# Replacements in a nanobody facing a fungal J domain-containing protein

The target is a J domain-containing protein from Sordariales, possibly just one domain of it: MERETVRAFFVNGIGLDEVGEKDFAARLKEERVRWHPDKMQQRLGGKVDDKVMRDVTAIFQVVDALWNDTWKKGG

The starting binder is a nanobody: EVQLQESGGGLVQAGGSLRLSCAASGSISNYAFLGWYRQAPGKQREVVAVIILGTLLYYVDSVKGRFTISRDNAKNTVYLQMNSLKPEDTAVYYCNVEGFAGRGGDEWGKGTLVTVSS

The site is mostly helical. The target offers nonpolar side chains, including F9, F10, W35, L44 and I59, alongside charged ones such as E18, R27, E30, R34, R43 and D55. Numbering runs sequentially along each chain, without an antibody scheme.

Every structure and binding effect described here is a prediction from computation, not a measurement. Each variant makes one replacement in the incumbent, the best binder so far.

## F33I

Is the F33I variant a weaker or stronger partner for the target? Apparently neither, by prediction. In CDR1, isoleucine keeps the ring's packing against target W35, M40 and R43 but loses R34. An aromatic ring seems dispensable, though the incumbent stays.

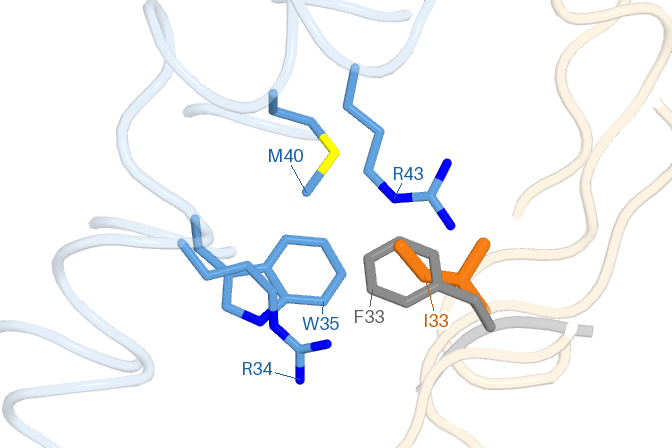
F33I beside target R34, W35, M40 and R43, with the old side chain gray, the new one orange and target residues blue. These views use one predicted model apiece and draw its polar contacts as dashes; the description keeps to bonds found in a majority of the models.

## E98Y

What would you expect E98Y to do to binding strength, if anything? Probably nothing, the prediction says. This CDR3 glutamate forms salt bridges with target R34 and R43. Tyrosine packs against both and hydrogen-bonds to R34, perhaps compensating for the lost charge. E98 remains.

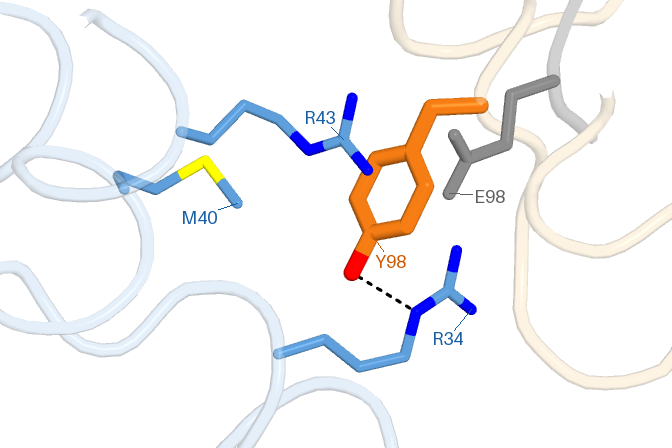
E98Y beside target R34, M40 and R43.

## L56I

Does L56I strengthen or weaken the complex? It is predicted to strengthen it. Leucine in CDR2 rests against target D55, while isoleucine also reaches target I59. Branching closer to the backbone may suit this nonpolar neighbor. The variant becomes the incumbent.

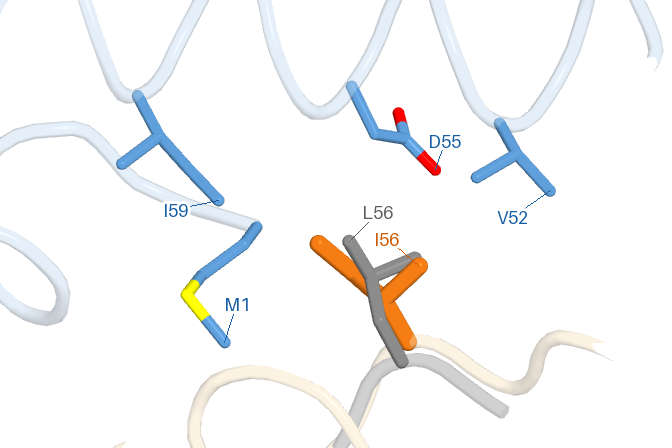
L56I beside target M1, V52, D55 and I59.

## Y58V

Would you keep the Y58V variant or drop it? Either would do, since predicted binding hardly shifts. The CDR2 tyrosine hydrogen-bonds to the backbone of target L44 and K47 and packs against L44, V48 and V52. Valine retains only the L44 and V52 packing, suggesting those bonds are expendable. Y58 stays.

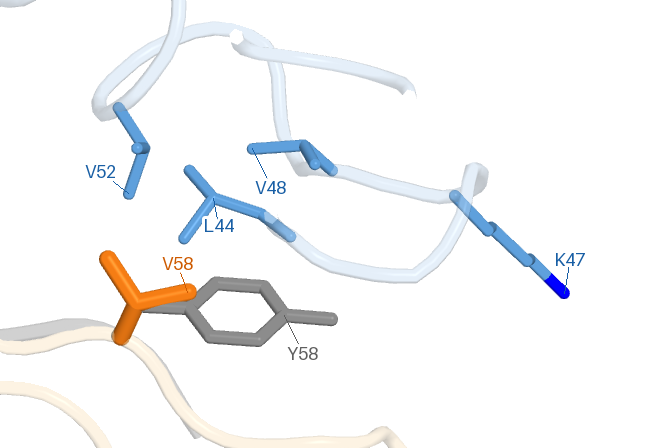
Y58V beside target L44, K47, V48 and V52.

## F33Y

What does F33Y do to affinity? It lowers the predicted affinity. Tyrosine in CDR1 contacts target W35, M40 and R43 but loses R34. Isoleucine did the same harmlessly, so the likelier burden is a hydroxyl with no target partner. The variant is dropped.

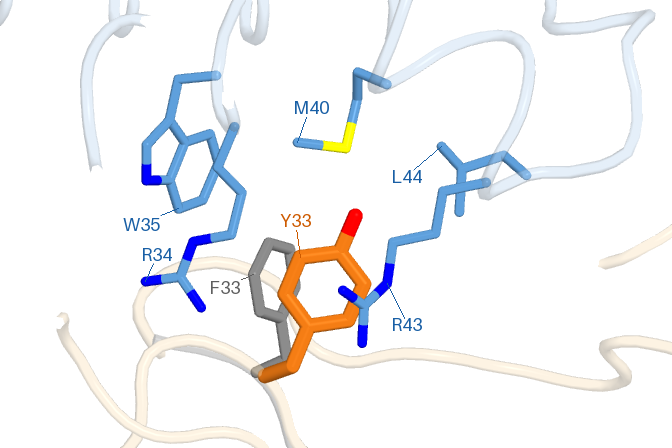
F33Y beside target R34, W35, M40, R43 and L44.

## S29H

Could S29H cost the binder some grip? No, the modelled grip stays about as before. Serine and histidine both merely graze target F9, so this CDR1 position appears peripheral. The incumbent stands.

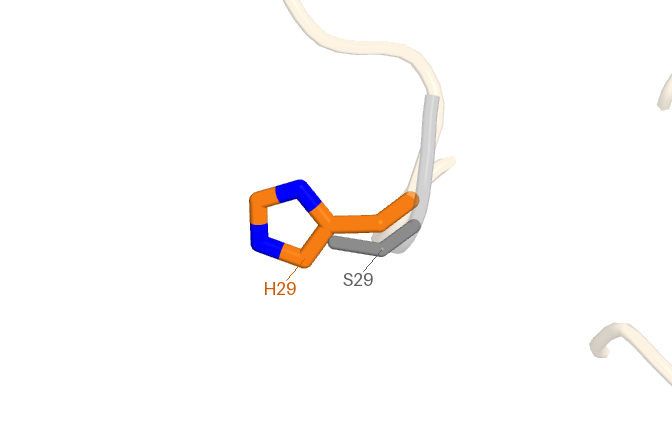
S29H, with no target residue close enough to draw.

## F33Q

Is the F33Q variant a weaker or stronger partner? Weaker, according to the prediction. Glutamine hydrogen-bonds to target R43 but gives up the CDR1 ring's packing on R34, W35, M40 and R43. A polar bond seems a poor exchange for nonpolar cover, and the variant is discarded.

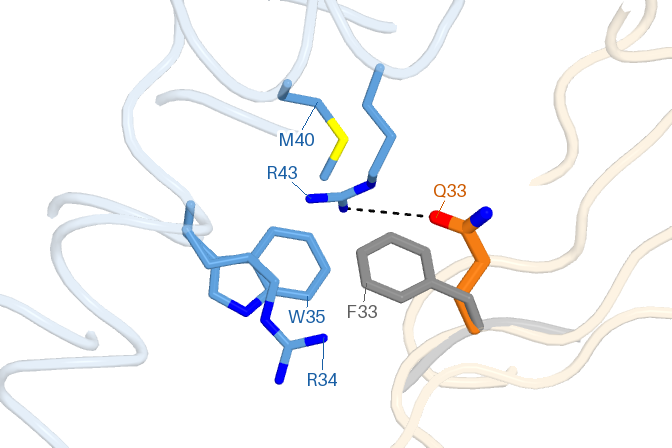
F33Q beside target R34, W35, M40 and R43.

## R103T

What effect would you expect R103T to have on binding? Probably none, as computed. The CDR3 arginine hydrogen-bonds to the backbone of target G13 and I14, packs on I14 and forms a salt bridge with E18. Threonine only brushes G13. Removing a positive charge near target R27 may offset those losses. R103 is retained.

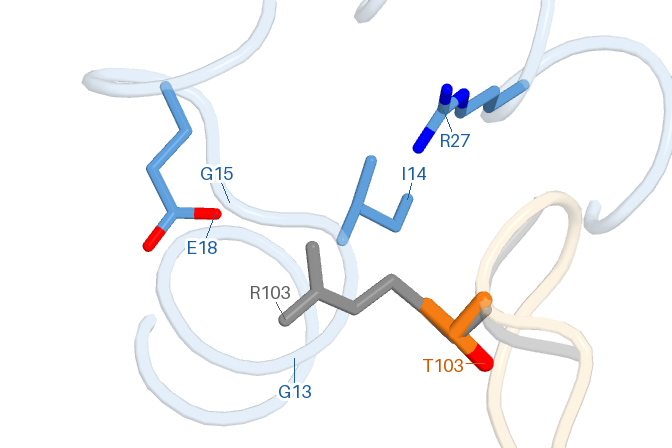
R103T beside target G13, I14, G15, E18 and R27.

## G102D

Does G102D strengthen or weaken the complex? The prediction is that it weakens it. A backbone hydrogen bond from CDR3 to target R27 gives way to packing on R27, with aspartate close to target E30. Repulsion between the acids is a plausible cause, as is losing glycine's backbone freedom. G102 stays.

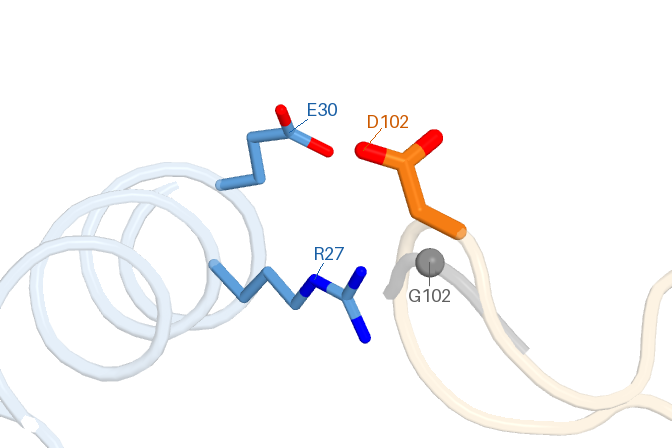
G102D beside target R27 and E30.

## Y31L

Would you keep Y31L or drop it? Predicted binding is much the same either way. The CDR1 tyrosine only skims target F9, and leucine makes no lasting contact, so little seems at stake. The incumbent continues.

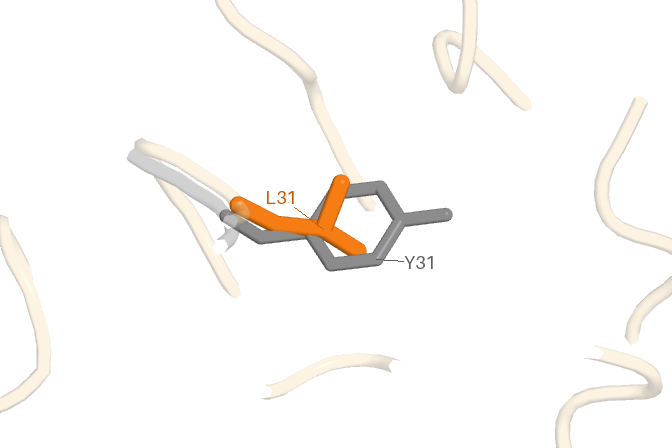
Y31L, with no target residue near enough to draw.

## F33L

Tell me what F33L does to affinity. It raises it, by prediction, making this variant the incumbent. The CDR1 ring's broad packing shrinks to light contact with target W35 and R43. Elsewhere, binder V50 gains target L44, while binder F100 loses target E31. A smaller nonpolar residue may let the surfaces settle, but the contacts do not explain why leucine outdoes isoleucine.

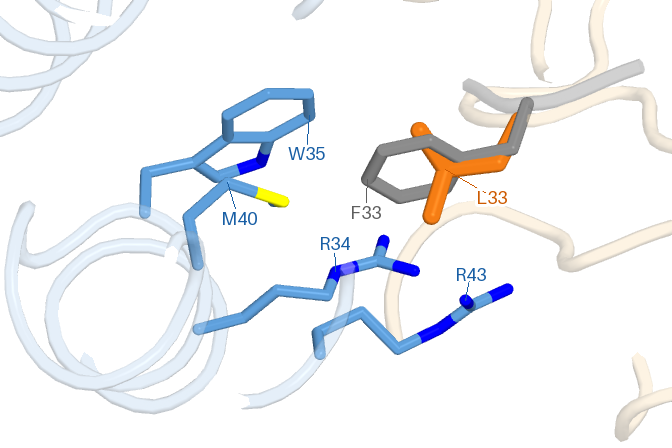
F33L beside target R34, W35, M40 and R43.

## R103G

Could R103G cost the binder some grip? Yes, the predicted grip loosens greatly. Arginine's contacts with target G13, I14 and E18 vanish, and glycine only grazes R27 and E30. Binder A101 also loses its packing on target R27 and E31. Since threonine was tolerated earlier, the lost salt bridge is unlikely to be the whole cause; another glycine may leave this glycine-rich CDR3 too flexible. The variant is dropped.

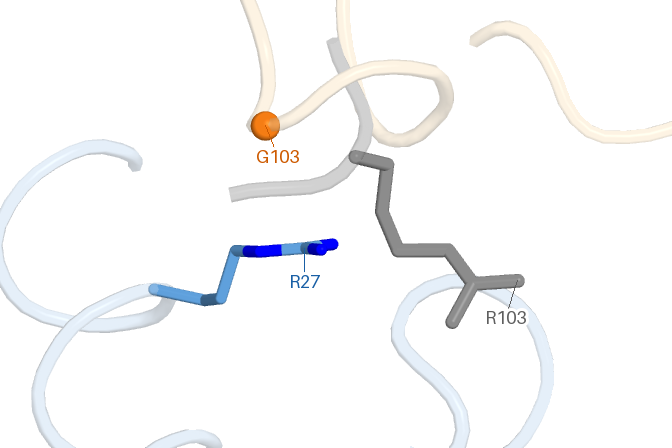
R103G beside target R27, with the old binder laid onto the new pose.

## Y58H

Is the Y58H variant a weaker or stronger partner? Stronger, it appears from the prediction. Histidine in CDR2 keeps the hydrogen bond to target L44's backbone and the packing on L44 and V48, but loses V52. Binder V47 and I52 now meet target L44, and binder D61 meets target K47. The smaller ring may let these neighbors approach while preserving a bond valine cannot make. This becomes the incumbent.

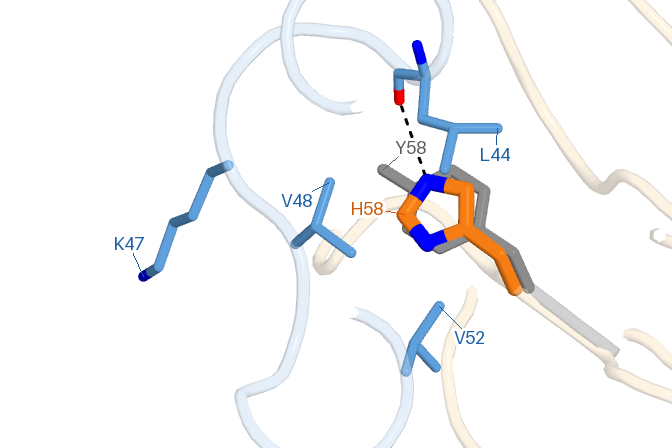
Y58H beside target L44, K47, V48 and V52.

## I52L

What would you expect I52L to do to binding strength? Probably nothing, going by the prediction. Both isomers pack from CDR2 against target W35 and L44. Leucine adds target M40, while binder R103 loses its packing on target I14. Either shape seems to suit this nonpolar patch, and I52 remains.

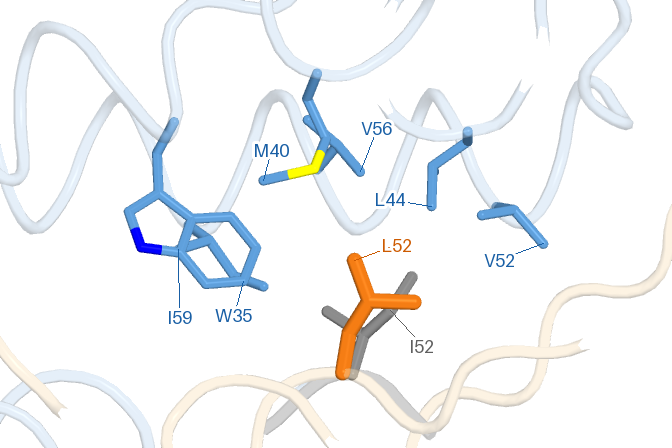
I52L beside target W35, M40, L44, V52, V56 and I59.

## N96T

Does N96T strengthen or weaken the complex? It weakens the modelled complex. Asparagine at the base of CDR3 only brushes target R43, and threonine has no stable contact. Among other shifts, binder Y37 loses its hydrogen bond to target R43, and binder V50 and L53 lose target L44 and F10, respectively. The effect may therefore be indirect, through the positioning of other residues. N96 stays.

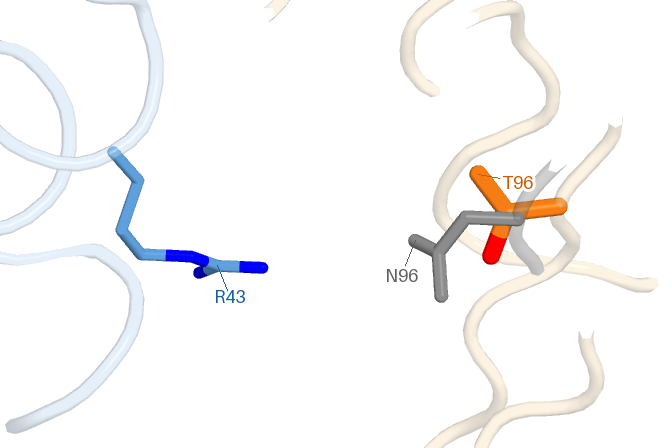
N96T beside target R43.

## I56N

Would you keep I56N or drop it? Drop it; predicted binding suffers badly. In this incumbent, the CDR2 isoleucine packs only on target D55. Asparagine keeps that contact and adds a hydrogen bond to it, while binder T55 loses target M1. The contacts hardly explain so large a fall, though an amide may be costly to bury near target I59.

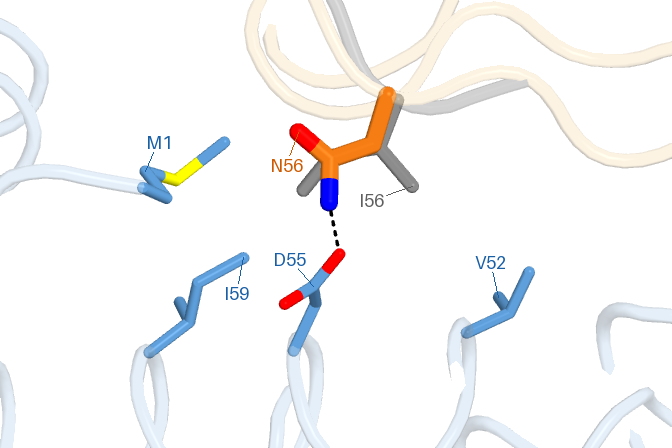
I56N beside target M1, V52, D55 and I59.

## What the target wants

The best design carries F33L/L56I/Y58H. It is predicted to bind far better than the start, with a confidently modelled interface.

Its sequence is: EVQLQESGGGLVQAGGSLRLSCAASGSISNYALLGWYRQAPGKQREVVAVIILGTILHYVDSVKGRFTISRDNAKNTVYLQMNSLKPEDTAVYYCNVEGFAGRGGDEWGKGTLVTVSS

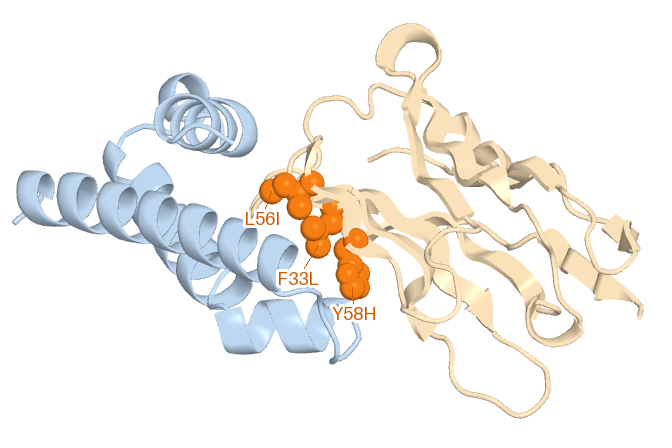
The final complex, with the target pale blue, the binder pale orange and the changed side chains as orange spheres.

The predictions favor nonpolar cover for the target's nonpolar patches. Binder L53 and F100 lie against target F9 and F10, while binder V47, V50 and I52 gather around target L44. Of these, only binder position 52 was varied, and it accepts leucine too. The preferred binder residues are leucine at 33, isoleucine at 56 and histidine at 58, where a compact ring both packs and bonds to the target's backbone.

Salt bridges join binder E98 to target R34 and R43, and binder R103 to target E18, yet tyrosine and threonine, respectively, are tolerated there. The binder's framework adds bridges from D61 to target K47 and from K64 to target D49, both untested.

In the binder, the predictions argue against polar groups at 33 or 56, aspartate at 102 near target E30, glycine at 103 and threonine at 96. They give little reason to pursue a new hydrogen bond at the expense of a well-fitting nonpolar side chain.